Nanobody variants against a bacterial molybdopterin synthase sulfur carrier subunit

The target was the sulfur carrier subunit of bacterial molybdopterin synthase, a small protein that delivers sulfur during molybdenum cofactor biosynthesis.

Target sequence: MKLLYFAIVRERLKRSEEDIDFTGTVAELRKVLIEKYPELEPILQRVKFAVNEEYVEDEYMLRGEERVAIIPPVSGG

Starting nanobody (VHH): QVQLQESGGGLVQAGGSLRLSCAASGYTYSPDLMAWYRQAPGKEREFVAAILTSGSANYADSVKGRFTISRDNAKNTVYLQMNSLKPEDTAVYYCAADSLDDEDAYLYWGQGTQVTVSS

The site centred on a strand surface bearing target Phe6, Ala69 and Ile71. Around it lay helical Arg10, strand residue Lys48, a loop carrying Glu53, Glu54 and Tyr55, and the C-terminal tail. Numbering is sequential along each chain and follows no antibody scheme. All structures and binding effects described here came from a prediction model, with nothing measured in the laboratory. Each variant was made from and compared with the current lead, initially the starting nanobody.

N58S/L100I was predicted to be unfavorable for binding. In the starting binder, CDR2 Asn58 rested against target Lys48 and Tyr55, and CDR3 Leu100 against target Leu4 and Phe6. The variant could not be placed reliably on the target, so its contacts offered no explanation, and it was dropped.

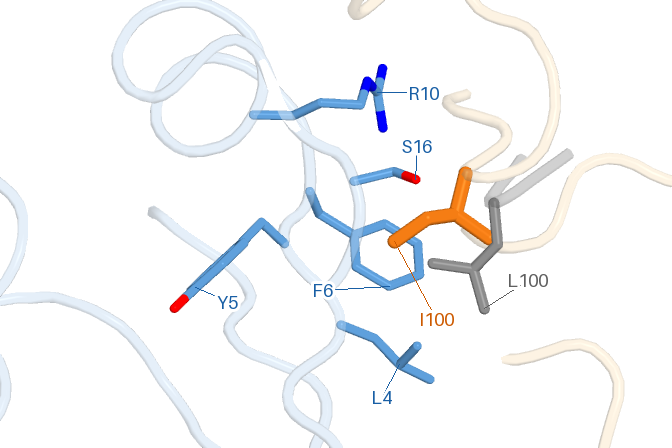
L100I near target Leu4, Tyr5 and Phe6, with the old side chain gray, the new one orange and target residues blue. Each close-up shows one of several predicted models, with close polar atoms joined by dashes; the discussion ignores those that don't recur across predictions.

Our model estimated that Y106P did not appreciably change binding. Binder Tyr106 in CDR3 only grazed target Arg10, and proline likewise only brushed Arg10 and Glu11. The aromatic ring apparently contributed little at this edge of the interface. The starting design remained the current lead.

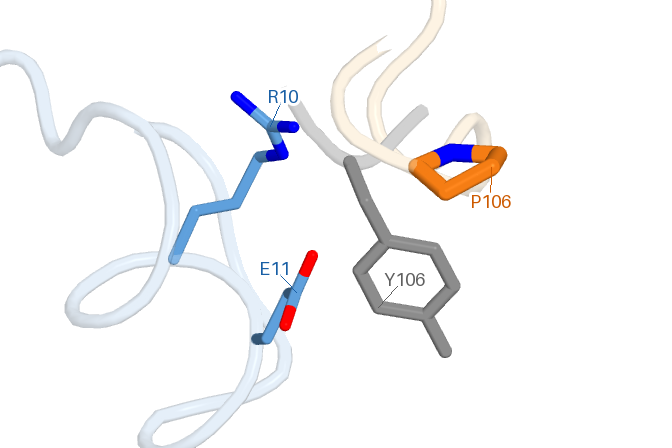
Y106P beside target Arg10 and Glu11.

Here T53R/L107E raised predicted binding, and the variant became the current lead. In CDR2, Thr53 had hydrogen-bonded to target Glu53, which the new arginine scarcely reached. In CDR3, Leu107 had only skimmed target Ala7 and Val74, whereas Glu107 lay against target Ser75 and hydrogen-bonded to the Gly76 backbone. Binder Trp109 also gained contact with Ser75. A better hold on the tail plausibly outweighed bringing Glu107 near the like charge of target Glu11, although neither replacement was tested alone.

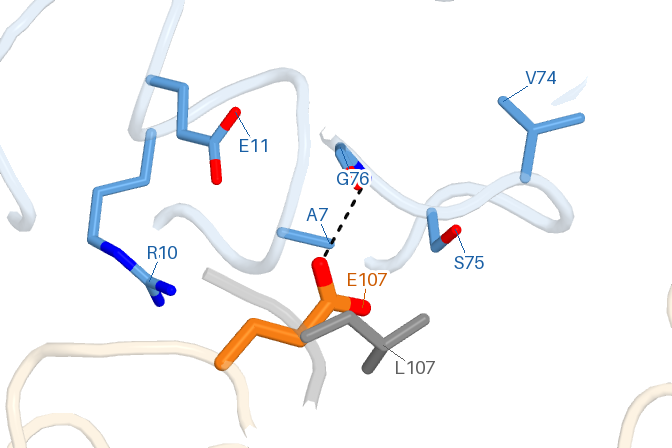
L107E with target Glu11, Val74, Ser75 and Gly76.

As for N58D, the binder ended up binding better in the model, and the replacement was carried forward. Aspartate kept the asparagine's contacts with target Lys48 and Tyr55 and added a salt bridge to Lys48. The two side chains are nearly the same shape, so the complementary charge was the likely source of the gain.

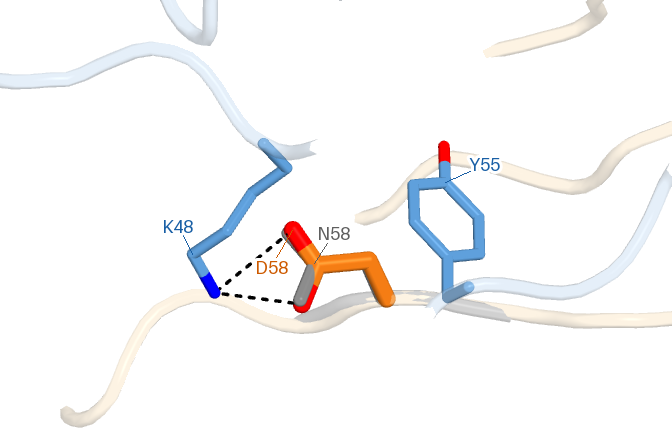
N58D beside target Lys48 and Tyr55.

All told, the D32Y/L100P/A105G variant was predicted to bind the target more strongly, and it became the current lead. In CDR1, Asp32 had contacted only target Phe6, while the larger Tyr32 also reached Glu53 and Ala69 and removed a negative charge near the acidic loop. In CDR3, Pro100 traded target Leu4 for Tyr5 while keeping Phe6, and the Gly105 backbone hydrogen-bonded to target Arg10, which alanine had only grazed in the preceding lead. Binder Leu52 also gained target Ile71, and binder Arg53 settled against target Glu53 in a salt bridge. The credit could not be divided among the three replacements.

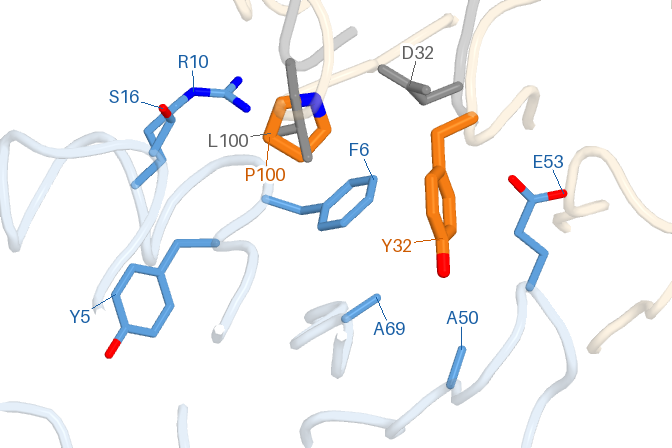
L100P and D32Y with target Tyr5, Phe6, Glu53 and Ala69.

L52R/P100W was computed to be highly unfavorable for binding and was discarded. Leu52 in CDR2 had nestled among target Glu53, Glu54, Tyr55 and Ile71, with binder Pro100 against target Tyr5 and Phe6. No dependable complex emerged. Despite the nearby acids, arginine may have suited this partly hydrophobic spot poorly, or tryptophan may have been too bulky.

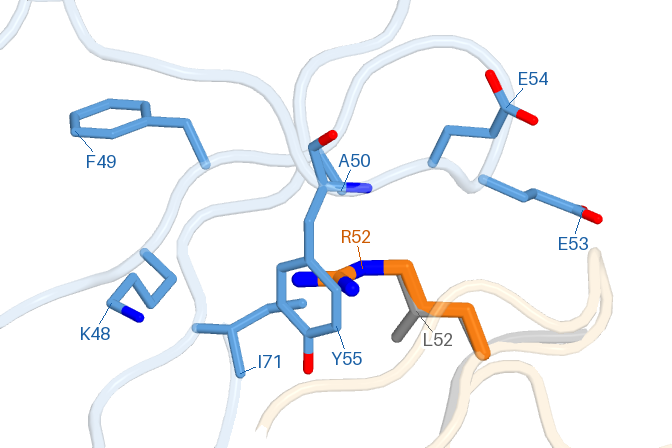
L52R, overlaid on the earlier pose, among target Glu53, Glu54, Tyr55 and Ile71.

Our model estimated that R53N/Y106F/E107D greatly diminished binding, so the current lead stood. Binder Asn53 still touched target Glu53, but a hydrogen bond replaced the salt bridge. Binder Phe106 picked up target Ala7. Asp107, one carbon shorter than glutamate, lost the hold on target Ser75 and Gly76, and binder Trp109 also left Ser75. The lost charge pair and tail contacts probably outweighed the new aromatic contact.

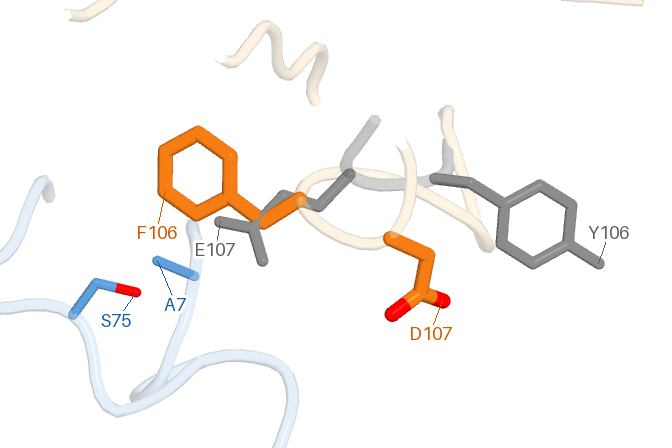
E107D and Y106F near target Ala7 and Ser75, with the old binder overlaid on the new pose.

Here Y32D/P100L/Y106K lowered predicted binding and was not kept. Two of the replacements restored starting residues. Asp32 retained target Phe6 but lost Ala69 and put a like charge near Glu53, while Leu100 returned from target Tyr5 to Leu4. Binder Leu52 lost target Ile71, and binder Arg53 fitted less closely against Glu53. Lys106, like the tyrosine, hardly touched target Arg10, making the reversions the likelier cause.

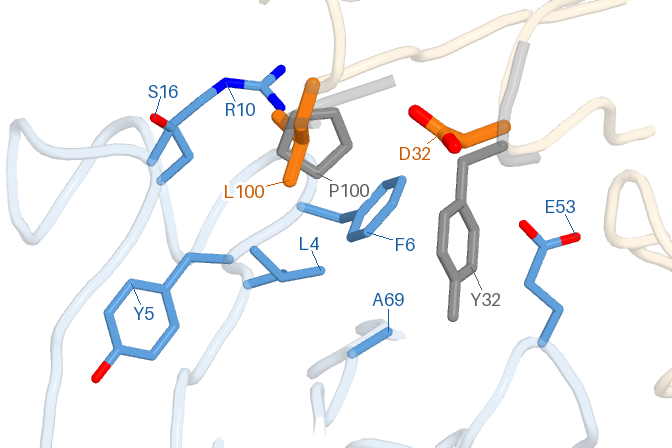
P100L and Y32D with target Leu4, Tyr5, Phe6 and Glu53.

As for L33I/L52G, the binder ended up with far worse predicted binding, and the pair was dropped. Leu33 in CDR1 had lain against target Phe6 and Ile71, sharing the latter with binder Leu52. The model found no trustworthy arrangement for the variant. Glycine presumably left a gap in this hydrophobic cluster, though isoleucine's different branching may also have mattered.

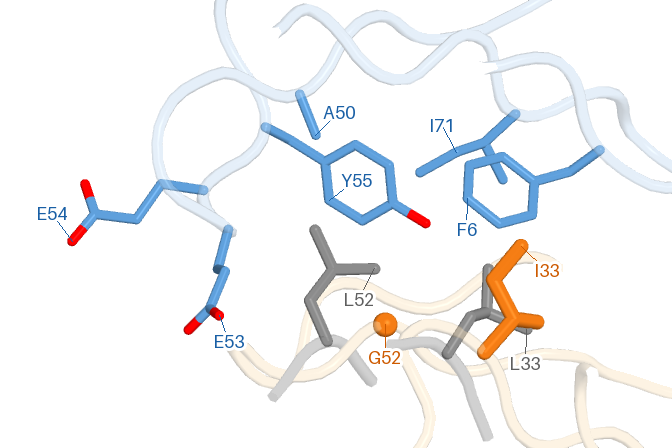
L52G and L33I with target Phe6, Tyr55 and Ile71.

All told, the S54D variant was expected to bind the target much more weakly and was set aside. Ser54 in CDR2 had sat against target Glu53 and hydrogen-bonded to its backbone. The variant's placement was uncertain, but aspartate lacks serine's hydroxyl donor and would probably be repelled by target Glu53 and Glu54.

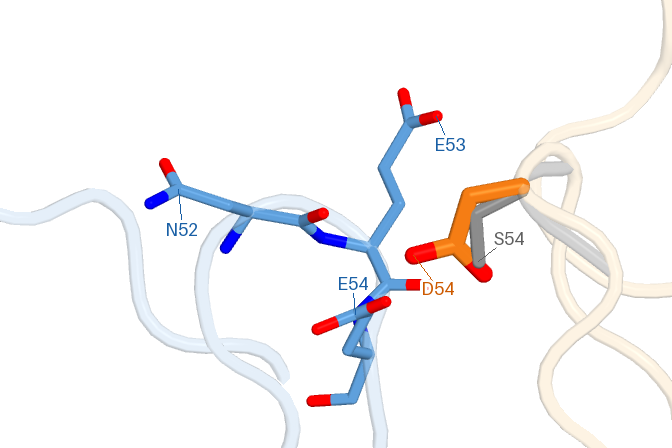
S54D, overlaid on the earlier pose, beside target Asn52, Glu53 and Glu54.

R53D was predicted to be very unfavorable for binding and was rejected. The binder's salt bridge to target Glu53 gave way to two neighbouring negative charges, and binder Leu52 lost target Ile71. Elsewhere, binder Pro100 gained target Leu4, and binder Glu107 exchanged its packing against target Ser75 for a hydrogen bond. Together with S54D, this single replacement suggested that the acidic loop tolerates an opposing carboxylate poorly.

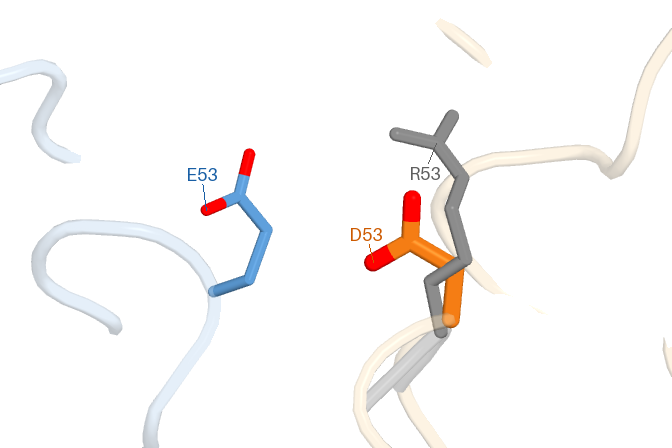
R53D facing target Glu53.

Our model estimated that Y32D/P100L/D101R sharply diminished binding, leaving the current lead unchanged. The reversions again gave up contacts with target Glu53, Ala69 and Tyr5. Binder Leu52 lost target Glu54 and Ile71, and binder Arg53 loosened against Glu53. In CDR3, Asp101 had been near the like charge of target Glu53, but arginine found no stable partner there. Removing that apparent repulsion did not rescue the variant.

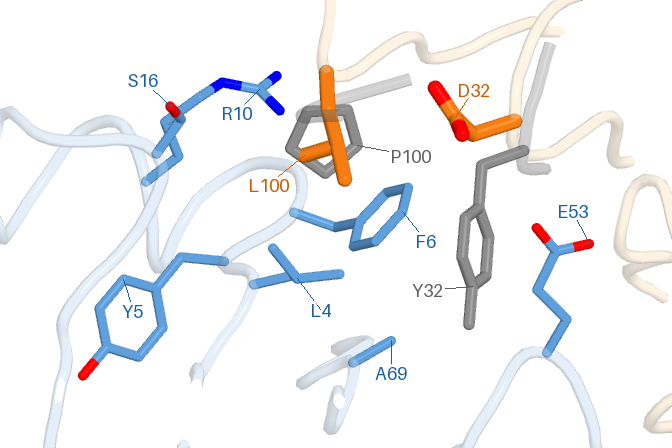
P100L and Y32D near target Tyr5, Phe6, Glu53 and Ala69.

Here L52H/S56Y/D58V lowered computed binding by a wide margin and was discarded. Binder Ser56 had touched target Glu54 and hydrogen-bonded to the Tyr55 backbone. The variant enlarged that small residue, made position 52 more polar and removed the charge that paired with target Lys48. Any of these CDR2 changes could have hurt, and there was no reliable structure to distinguish them.

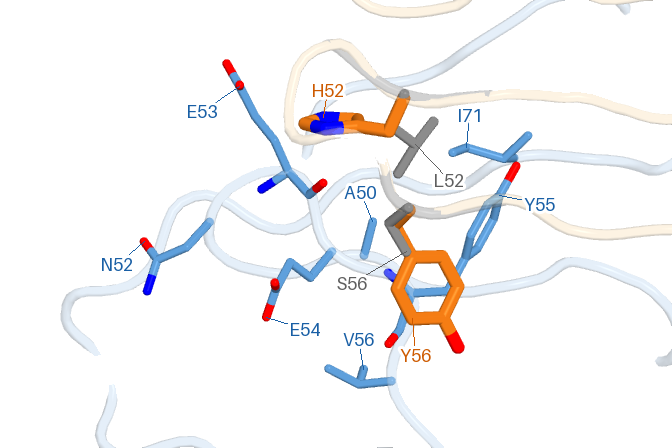
S56Y and L52H, overlaid on the earlier pose, with target Glu53, Glu54, Tyr55 and Ile71.

As for Y32L/S54I/E107A, the binder ended up binding far worse in the model, and none was retained. Binder Leu32 kept target Phe6 and Glu53 but missed Ala69. Ile54 still touched target Glu53 but lacked serine's hydrogen bond. Ala107 released the target's tail, and binder Trp109 lost Ser75. A new contact between binder Pro100 and target Leu4 apparently could not offset these losses.

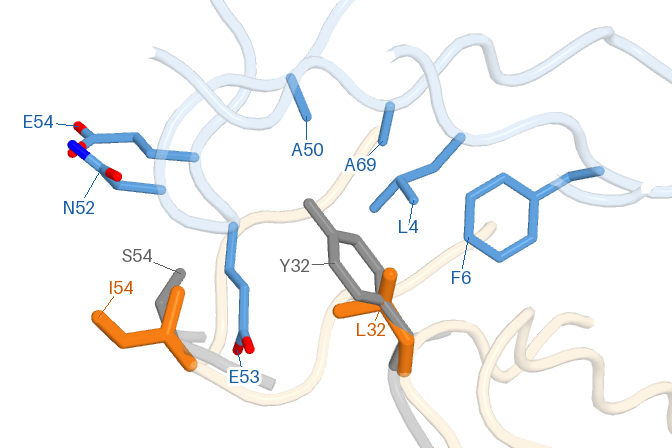
Y32L and S54I with target Phe6, Glu53 and Ala69.

All told, the Y32F/D98Q variant was predicted to bind the target much more weakly and was dropped. Phe32 kept the tyrosine's partners and added target Ile71. In CDR3, Asp98 had touched target Phe6, hydrogen-bonded to the Ala7 backbone and formed a salt bridge with Arg10, whereas neutral glutamine made only glancing contacts. Binder Leu33 lost Phe6 and binder Arg53 loosened against target Glu53, though framework Tyr37 gained target Val74. Losing Asp98 seemed the likelier cause, but it was not isolated.

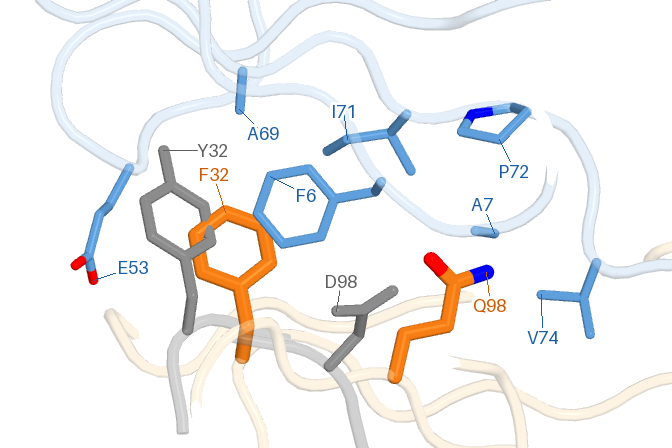
Y32F and D98Q with target Phe6, Ala7, Ala69 and Ile71.

L33W/L52F was modelled as strongly unfavorable for binding and was not adopted. Both binder leucines had contacted target Ile71, and their aromatic replacements yielded no convincing complex. Since both positions stayed hydrophobic, crowding was a plausible explanation.

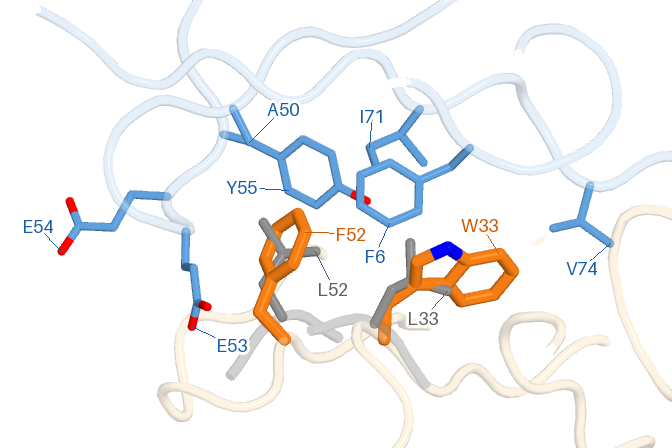
L52F and L33W with target Phe6, Tyr55 and Ile71.

Our model estimated that L52D/D98S severely diminished binding, and the current lead was kept. The variant could not be positioned with confidence. Judging from the old contacts, it put an acid where leucine had met target Glu53, Glu54 and Ile71, and removed the acid that paired with target Arg10. Either could have been costly.

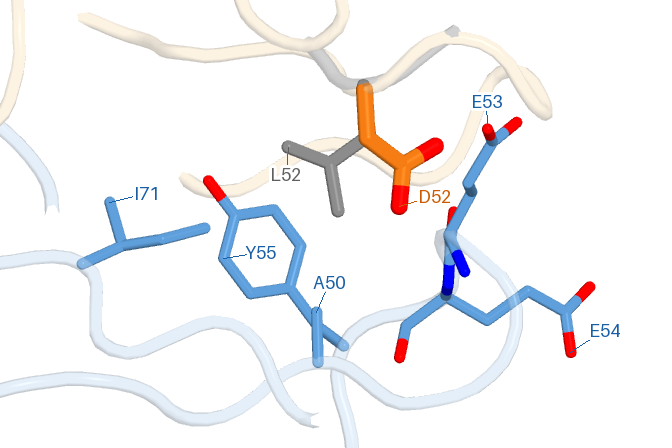
L52D, overlaid on the earlier pose, among target Glu53, Glu54, Tyr55 and Ile71.

The best design overall carried D32Y/T53R/N58D/L100P/A105G/L107E. It was predicted to bind far better than the starting nanobody, and its interface was modelled with confidence.

Final sequence: QVQLQESGGGLVQAGGSLRLSCAASGYTYSPYLMAWYRQAPGKEREFVAAILRSGSADYADSVKGRFTISRDNAKNTVYLQMNSLKPEDTAVYYCAADSPDDEDGYEYWGQGTQVTVSS

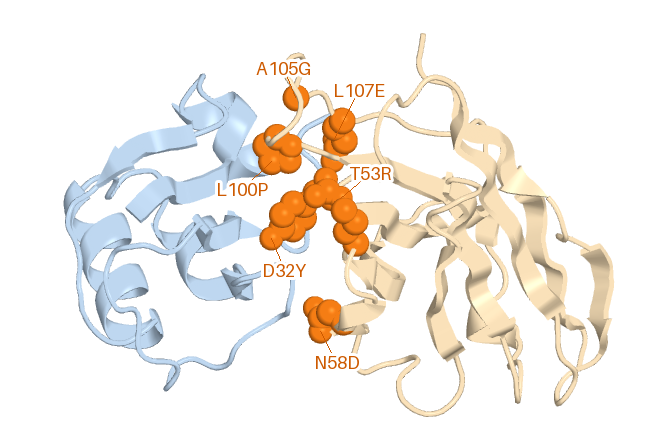
The final complex, with the target pale blue, the binder pale orange and side chains that differ from the start as orange spheres.

The predictions favored a binder that covered target Phe6 and its hydrophobic neighbours with aromatic Tyr32, compact Pro100 and medium-sized leucines at 33 and 52. Around that centre they favored matched charges: binder Arg53 to target Glu53, binder Asp58 to target Lys48, and binder Asp98 to target Arg10. Small serines at binder positions 54 and 56 hydrogen-bonded to the acidic loop's backbone, the Gly105 backbone met Arg10, and Glu107 was long enough to reach the target's tail alongside Trp109. Position 106 appeared permissive.

The clearest thing to avoid in these predictions was a negative charge at binder position 53 or 54. Variants that replaced the two leucines, neutralized Asp98 or shortened Glu107 also fared badly, though that evidence came only from combined replacements.